# Side-chain swaps in a nanobody against the alkaline proteinase inhibitor

The target was the alkaline proteinase inhibitor of Photorhabdus laumondii subsp. laumondii.

Target sequence: SSLVLPHASELKGVWQLSDKHQQCDVLLTDHPLPEGSIWSLNGDNDCLAYMFGEVPAGWRPTPDGLTITDEQGSGLAFFAHEPDGWFARFADGRELMIKPNKTSKKNE

Starting nanobody, numbered sequentially: QLQLVESGGGLVQAGGSMRLSCAASGSTGNYIMGWHRQAPGKQRELVAAIYYQGTFYDDSVKGRFTISRDNTKNTVYLQMNSLKVEDTAVYYCARYGNGGNSYTYWGQGTQVTVSS

Folding the sequences together gives this model.
Amino acid sequence: SSLVLPHASELKGVWQLSDKHQQCDVLLTDHPLPEGSIWSLNGDNDCLAYMFGEVPAGWRPTPDGLTITDEQGSGLAFFAHEPDGWFARFADGRELMIKPNKTSKKNE
Amino acid sequence: QLQLVESGGGLVQAGGSMRLSCAASGSTGNYIMGWHRQAPGKQRELVAAIYYQGTFYDDSVKGRFTISRDNTKNTVYLQMNSLKVEDTAVYYCARYGNGGNSYTYWGQGTQVTVSS
Repeated sequence: SSLVLPHASELKGVWQLSDKHQQCDVLLTDHPLPEGSIWSLNGDNDCLAYMFGEVPAGWRPTPDGLTITDEQGSGLAFFAHEPDGWFARFADGRELMIKPNKTSKKNE
Repeated sequence: QLQLVESGGGLVQAGGSMRLSCAASGSTGNYIMGWHRQAPGKQRELVAAIYYQGTFYDDSVKGRFTISRDNTKNTVYLQMNSLKVEDTAVYYCARYGNGGNSYTYWGQGTQVTVSS
């Protein structure tokens, strides 16, 4: 069988978000927001506003990736799962990467 | 340099309860705080995390463990109820990075042993 849409339980946790210049960790929770189609996220609002242009409120699993959203569920960034990481690429040439921060030692 | 010191571990019977504490030498309020554990022969795994009102629990502990914090004491707690032998591990406190301080700090760990 093929993996079509990951469950939130597979992706929840602490993730490291970065660009070329800085990084910050973000907590992807499995607590639903009132919209009902997205889950809450938490983190340093200054860093998140730097990364996304506004403070995000939520996230959801998407096919082959995950999407960071505002409070209404509108996508702010889609991170596609690629062999060497999860990447969001923007029209202005910026690139963000996100990766799980689950352990101090990475899995194989 | 930030220091994180865990306490409260020890030996407990299965079905019992235990509360771990993590005292930080500096601020915890603007950082994600987490508890990890490492059982013998296993990789360290994230058990619970907290940022303000947002919480995360690994599915294996959800409903049994509760993470909390007291920002006036720069202390993070892990209340562990209905303990199982499978919860036996060294438990580590972590303070994750943010935009101002990107480094993740770890405590020395505290042993929790659950006997049948």

All structures and binding outcomes here were computed predictions, not measurements.

## Round 1

When Ile50 in the binder's CDR2 was swapped to Leu, predicted affinity fell. Either side chain only grazed target Leu27, but CDR3 shifted its contacts, losing the backbone-to-backbone hydrogen bond between binder Gly97 and target Asp25. The cost may therefore have been indirect.

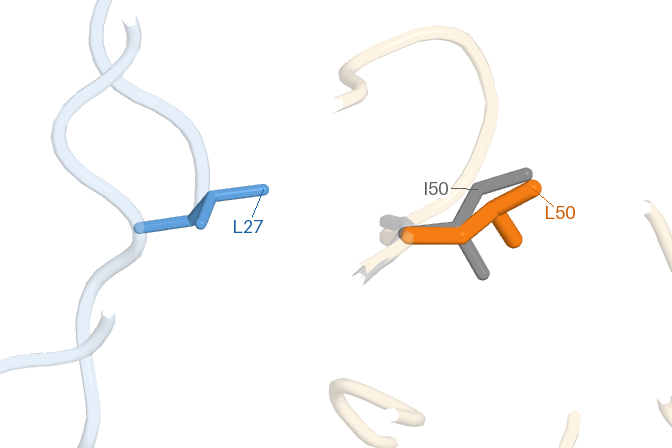
Ile50 to Leu near target Leu27, with the old side chain gray, the new one orange and target residues blue. Each close-up shows one of several predicted models, with close polar atoms joined by dashes; the discussion ignores those that don't recur across predictions.

## Round 2

Thr55 to Tyr and Tyr96 to Thr were evaluated together, and this binder was predicted to bind far more weakly than the current lead, still the starting design. Thr55 had scarcely met the target, whereas Tyr96 in CDR3 had rested against target Val14, Asp25 and Asn101. No reliable pose emerged; losing the aromatic ring was a plausible but unisolated cause.

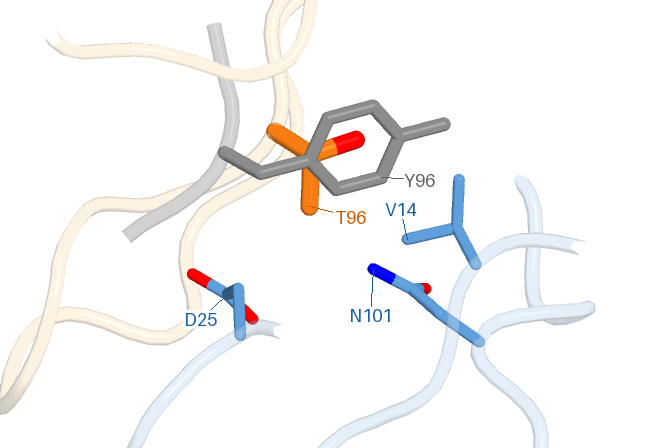
Tyr96 to Thr, with target Val14, Asp25 and Asn101.

## Round 3

Relative to the current lead, Ser102 to Pro made the modelled interaction stronger. Like serine, proline packed against target Gln23 and hydrogen-bonded to it through the backbone. Its ring restricts backbone rotation and may have steadied CDR3 in a suitable shape. The swap was kept.

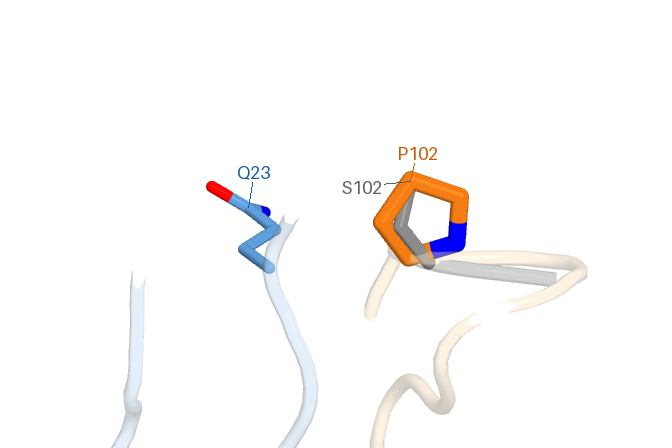
Ser102 to Pro, with target Gln23.

## Round 4

When Tyr96 was changed to Leu, predicted affinity fell sharply, and the binder could not be placed with confidence. Leucine is hydrophobic but lacks tyrosine's reach, flat face and hydroxyl, so hydrophobicity alone seemed insufficient against target Val14, Asp25 and Asn101.

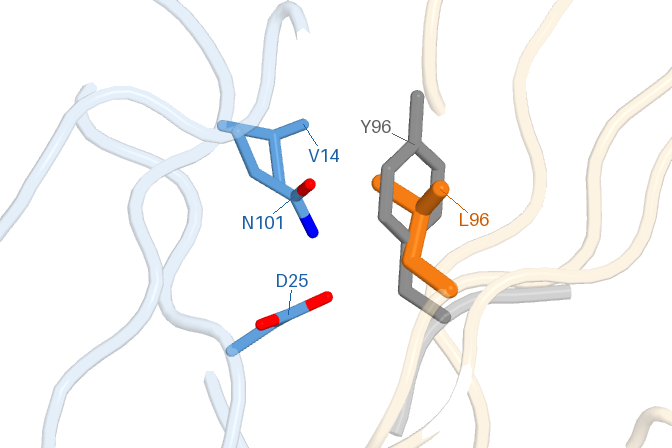
Tyr96 to Leu, with target Val14, Asp25 and Asn101.

## Round 5

Phe56 to Val and Tyr103 to Arg were evaluated together, giving a binder predicted to bind far more strongly than the current lead. Val56 retained phenylalanine's packing against target Lys12, Gly13 and Leu27 and added Thr29, suggesting that a compact side chain fitted well. Arg103 lay against target Glu108, an oppositely charged residue that tyrosine had only brushed. Neither swap could be credited alone, and both were carried forward.

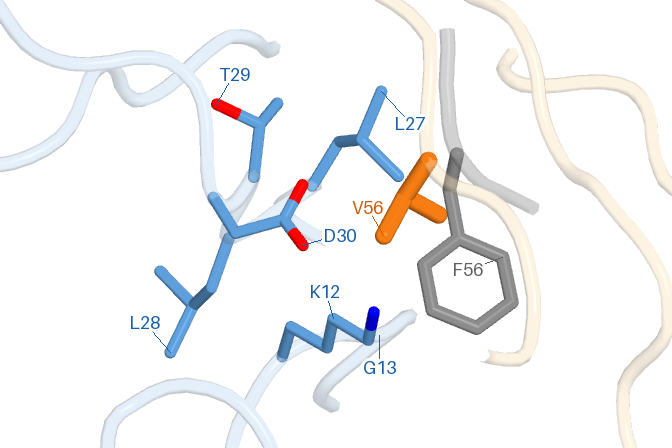
Phe56 to Val, with target residues including Lys12, Gly13, Leu27 and Thr29.

## Round 6

Compared with the current lead, Tyr51 to Asp made the computed interaction weaker. This CDR2 tyrosine had covered target Asn42 and Gly43, while the shorter aspartate reached only Asn42. Its negative charge may also have been unwelcome near target Asp44.

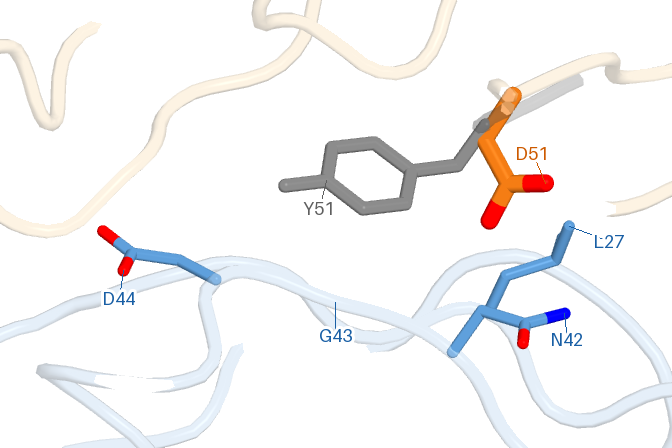
Tyr51 to Asp, with target Leu27, Asn42, Gly43 and Asp44.

## Round 7

When Val56 was swapped to Ile, predicted affinity held about level. Isoleucine preserved the packing against target Gly13, Leu27 and Thr29, though not Lys12. The patch apparently accepted either beta-branched residue, and valine stayed.

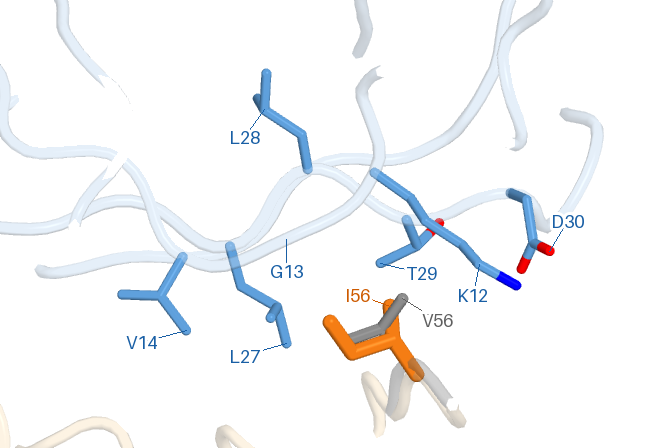
Val56 to Ile, with target residues including Lys12, Gly13, Leu27 and Thr29.

## Round 8

Ala49 to Leu was evaluated, and the binder was expected to bind far more weakly than the current lead. Alanine had made only glancing contact with target Val14 and Leu27, and leucine gave no dependable pose. There may have been too little room for the larger side chain.

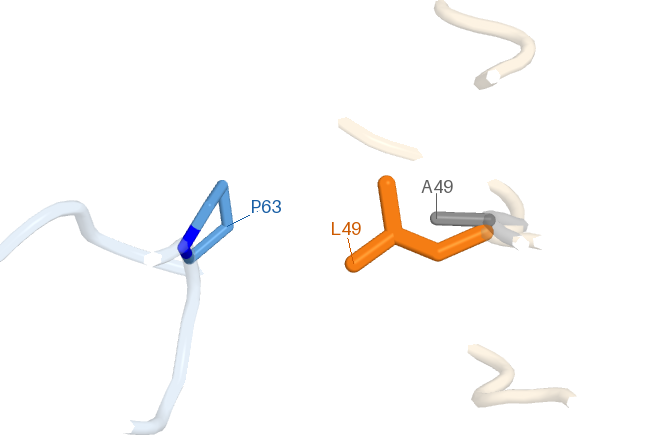
Ala49 to Leu, with target Pro63 and the old binder laid onto the new pose.

## Round 9

Relative to the current lead, Asn98 to Tyr made the predicted interaction much weaker. Tyrosine still packed against target Asp44 and even added a hydrogen bond to it. However, target Asp25 lost its packing with binder Tyr96 and its backbone pairing with binder Gly97. The ring seemed to gain a local contact at its neighbours' expense.

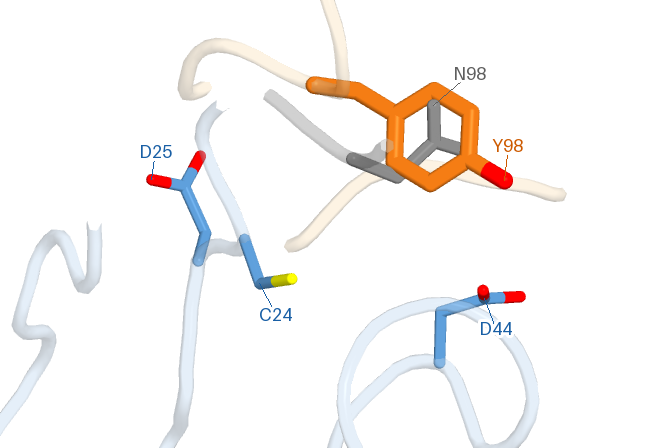
Asn98 to Tyr, with target Cys24, Asp25 and Asp44.

## Round 10

When Tyr51 to Lys and Asp58 to Arg were put into the binder, computed affinity dropped steeply. Tyr51 had lain against target Asn42 and Gly43, and Asp58 had skimmed target Lys12. Lost ring packing or repulsion between arginine and that lysine could have contributed, but without a trustworthy pose the cause remained open.

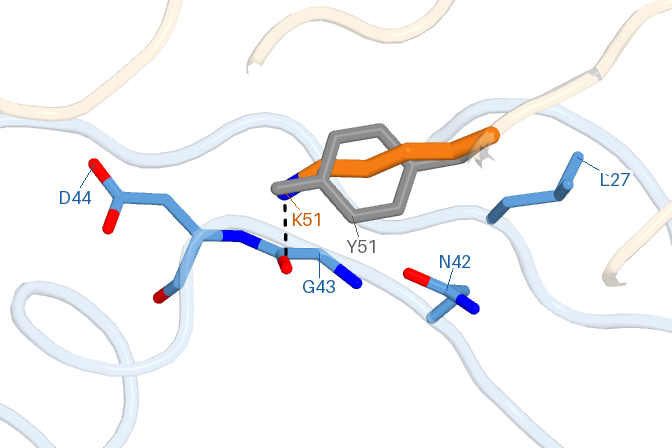
Tyr51 to Lys, with target Leu27, Asn42, Gly43 and Asp44.

## Round 11

Gly100 to Asn gave a binder predicted to bind about as strongly as the current lead. Glycine had hardly reached target Asp44, and asparagine found no lasting partner, suggesting a peripheral position in CDR3. Glycine was retained.

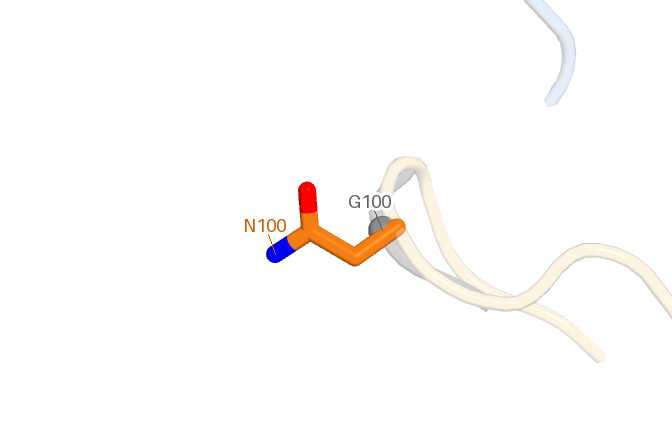
Gly100 to Asn, with no target residue close enough to draw.

## Round 12

Against the current lead, Gly54 to Val made the modelled interaction stronger. Glycine had only brushed target Leu27 and Asn42, whereas valine packed against Asn42, perhaps filling unused space beside CDR2. Binder Thr104 also gained a hydrogen bond to target Asp25. The swap was kept.

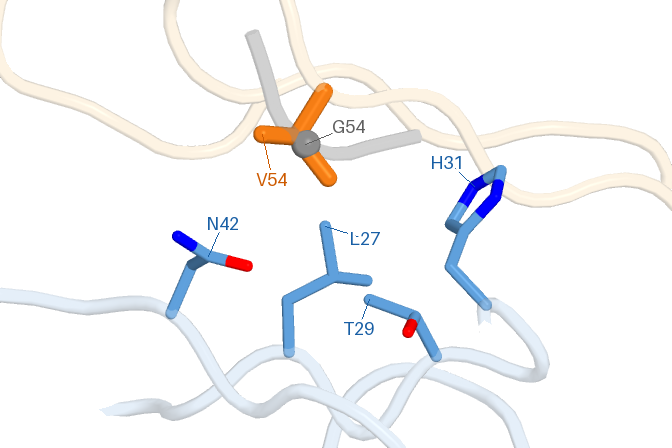
Gly54 to Val, with target Leu27, Thr29, His31 and Asn42.

## Round 13

When Arg103 was swapped to Glu, predicted affinity was essentially unchanged. Arginine no longer had a steady target contact in the current lead, and glutamate made none. This tolerance of charge reversal hinted, without proof, that Val56 had mattered more in round 5. Arginine stayed.

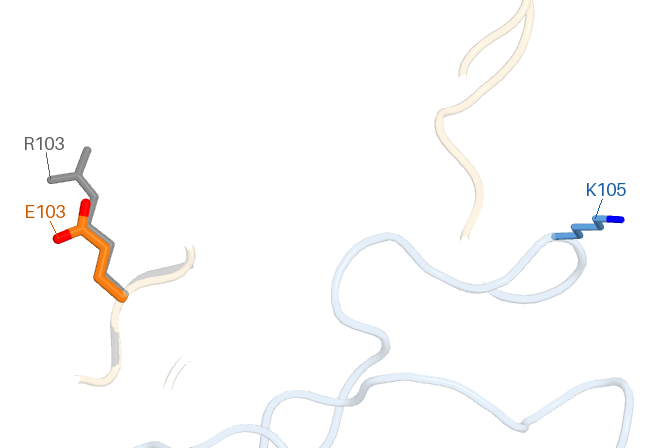
Arg103 to Glu, with target Lys105.

## Round 14

Tyr96 to Pro and Pro102 to Asn were evaluated together, and predicted binding was far weaker than the current lead's. Pro96 touched target Val14 and Asp25 but missed Asn101, while Asn102 lost the backbone hydrogen bond to target Gln23. CDR3 also lost contacts with target Asp44 and its backbone pairing with target Asp25. Either swap could have disturbed the loop.

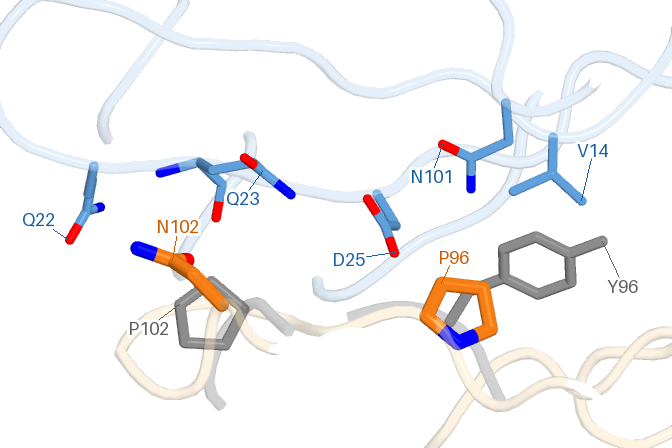
Tyr96 to Pro and Pro102 to Asn, with target Val14, Gln22, Gln23, Asp25 and Asn101.

## Round 15

Relative to the current lead, Tyr51 to Gln made the computed interaction neither clearly stronger nor weaker. Glutamine kept the packing against target Gly43 and the hydrogen bond to its backbone, and traded packing for a hydrogen bond at target Asn42. A neutral polar side chain with enough reach could apparently replace the ring. Tyrosine remained.

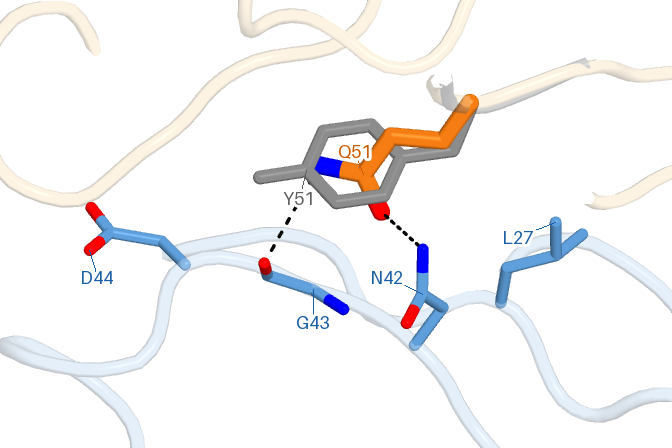
Tyr51 to Gln, with target Leu27, Asn42, Gly43 and Asp44.

## Round 16

When Asn98 was changed to Trp, predicted affinity fell greatly. Packing against target Asp44 survived, but binder Gly97 lost its backbone pairing with target Asp25, and binder Gly99 and Thr104 lost hydrogen bonds to target Asp44 and Asp25, respectively. As with tyrosine, a bulky ring probably displaced the loop.

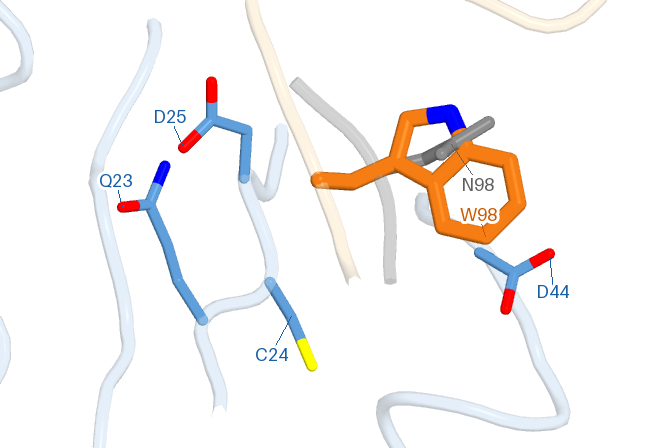
Asn98 to Trp, with target Gln23, Cys24, Asp25 and Asp44.

## What the target wants

The best design came from round 12 and carried Gly54 to Val, Phe56 to Val, Ser102 to Pro and Tyr103 to Arg. It was predicted to bind far better than the start, with a confidently modelled interface.

Final sequence: QLQLVESGGGLVQAGGSMRLSCAASGSTGNYIMGWHRQAPGKQRELVAAIYYQVTVYDDSVKGRFTISRDNTKNTVYLQMNSLKVEDTAVYYCARYGNGGNPRTYWGQGTQVTVSS

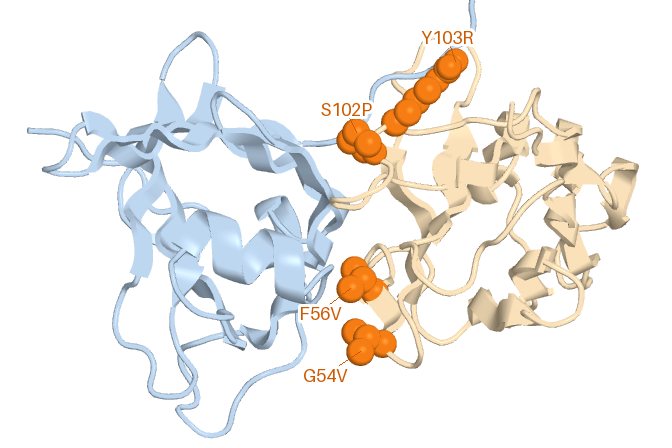
The final complex, with the target pale blue, the binder pale orange and side chains that differ from the start as orange spheres.

The predictions favored a CDR3 held against the target strand bearing Gln23 and Asp25. In the binder, that meant tyrosine at 96, backbone pairing through Gly97, a modest asparagine at 98 and proline at 102. In CDR2 they favored tyrosine or glutamine at 51, valine over glycine at 54, and valine or isoleucine at 56. Binder Ile32 packed against the target's strands, and binder Asp59 and Lys62 formed salt bridges with target Lys12 and Asp30, though no swap tested these contacts.

Binder positions 100 and 103 appeared tolerant. The predictions disfavored leucine at 49 or 50, charge at 51, replacement of Tyr96 and large rings at 98. Every variant seen to lose the backbone pairing with target Asp25 was predicted to bind more weakly, whatever it gained elsewhere.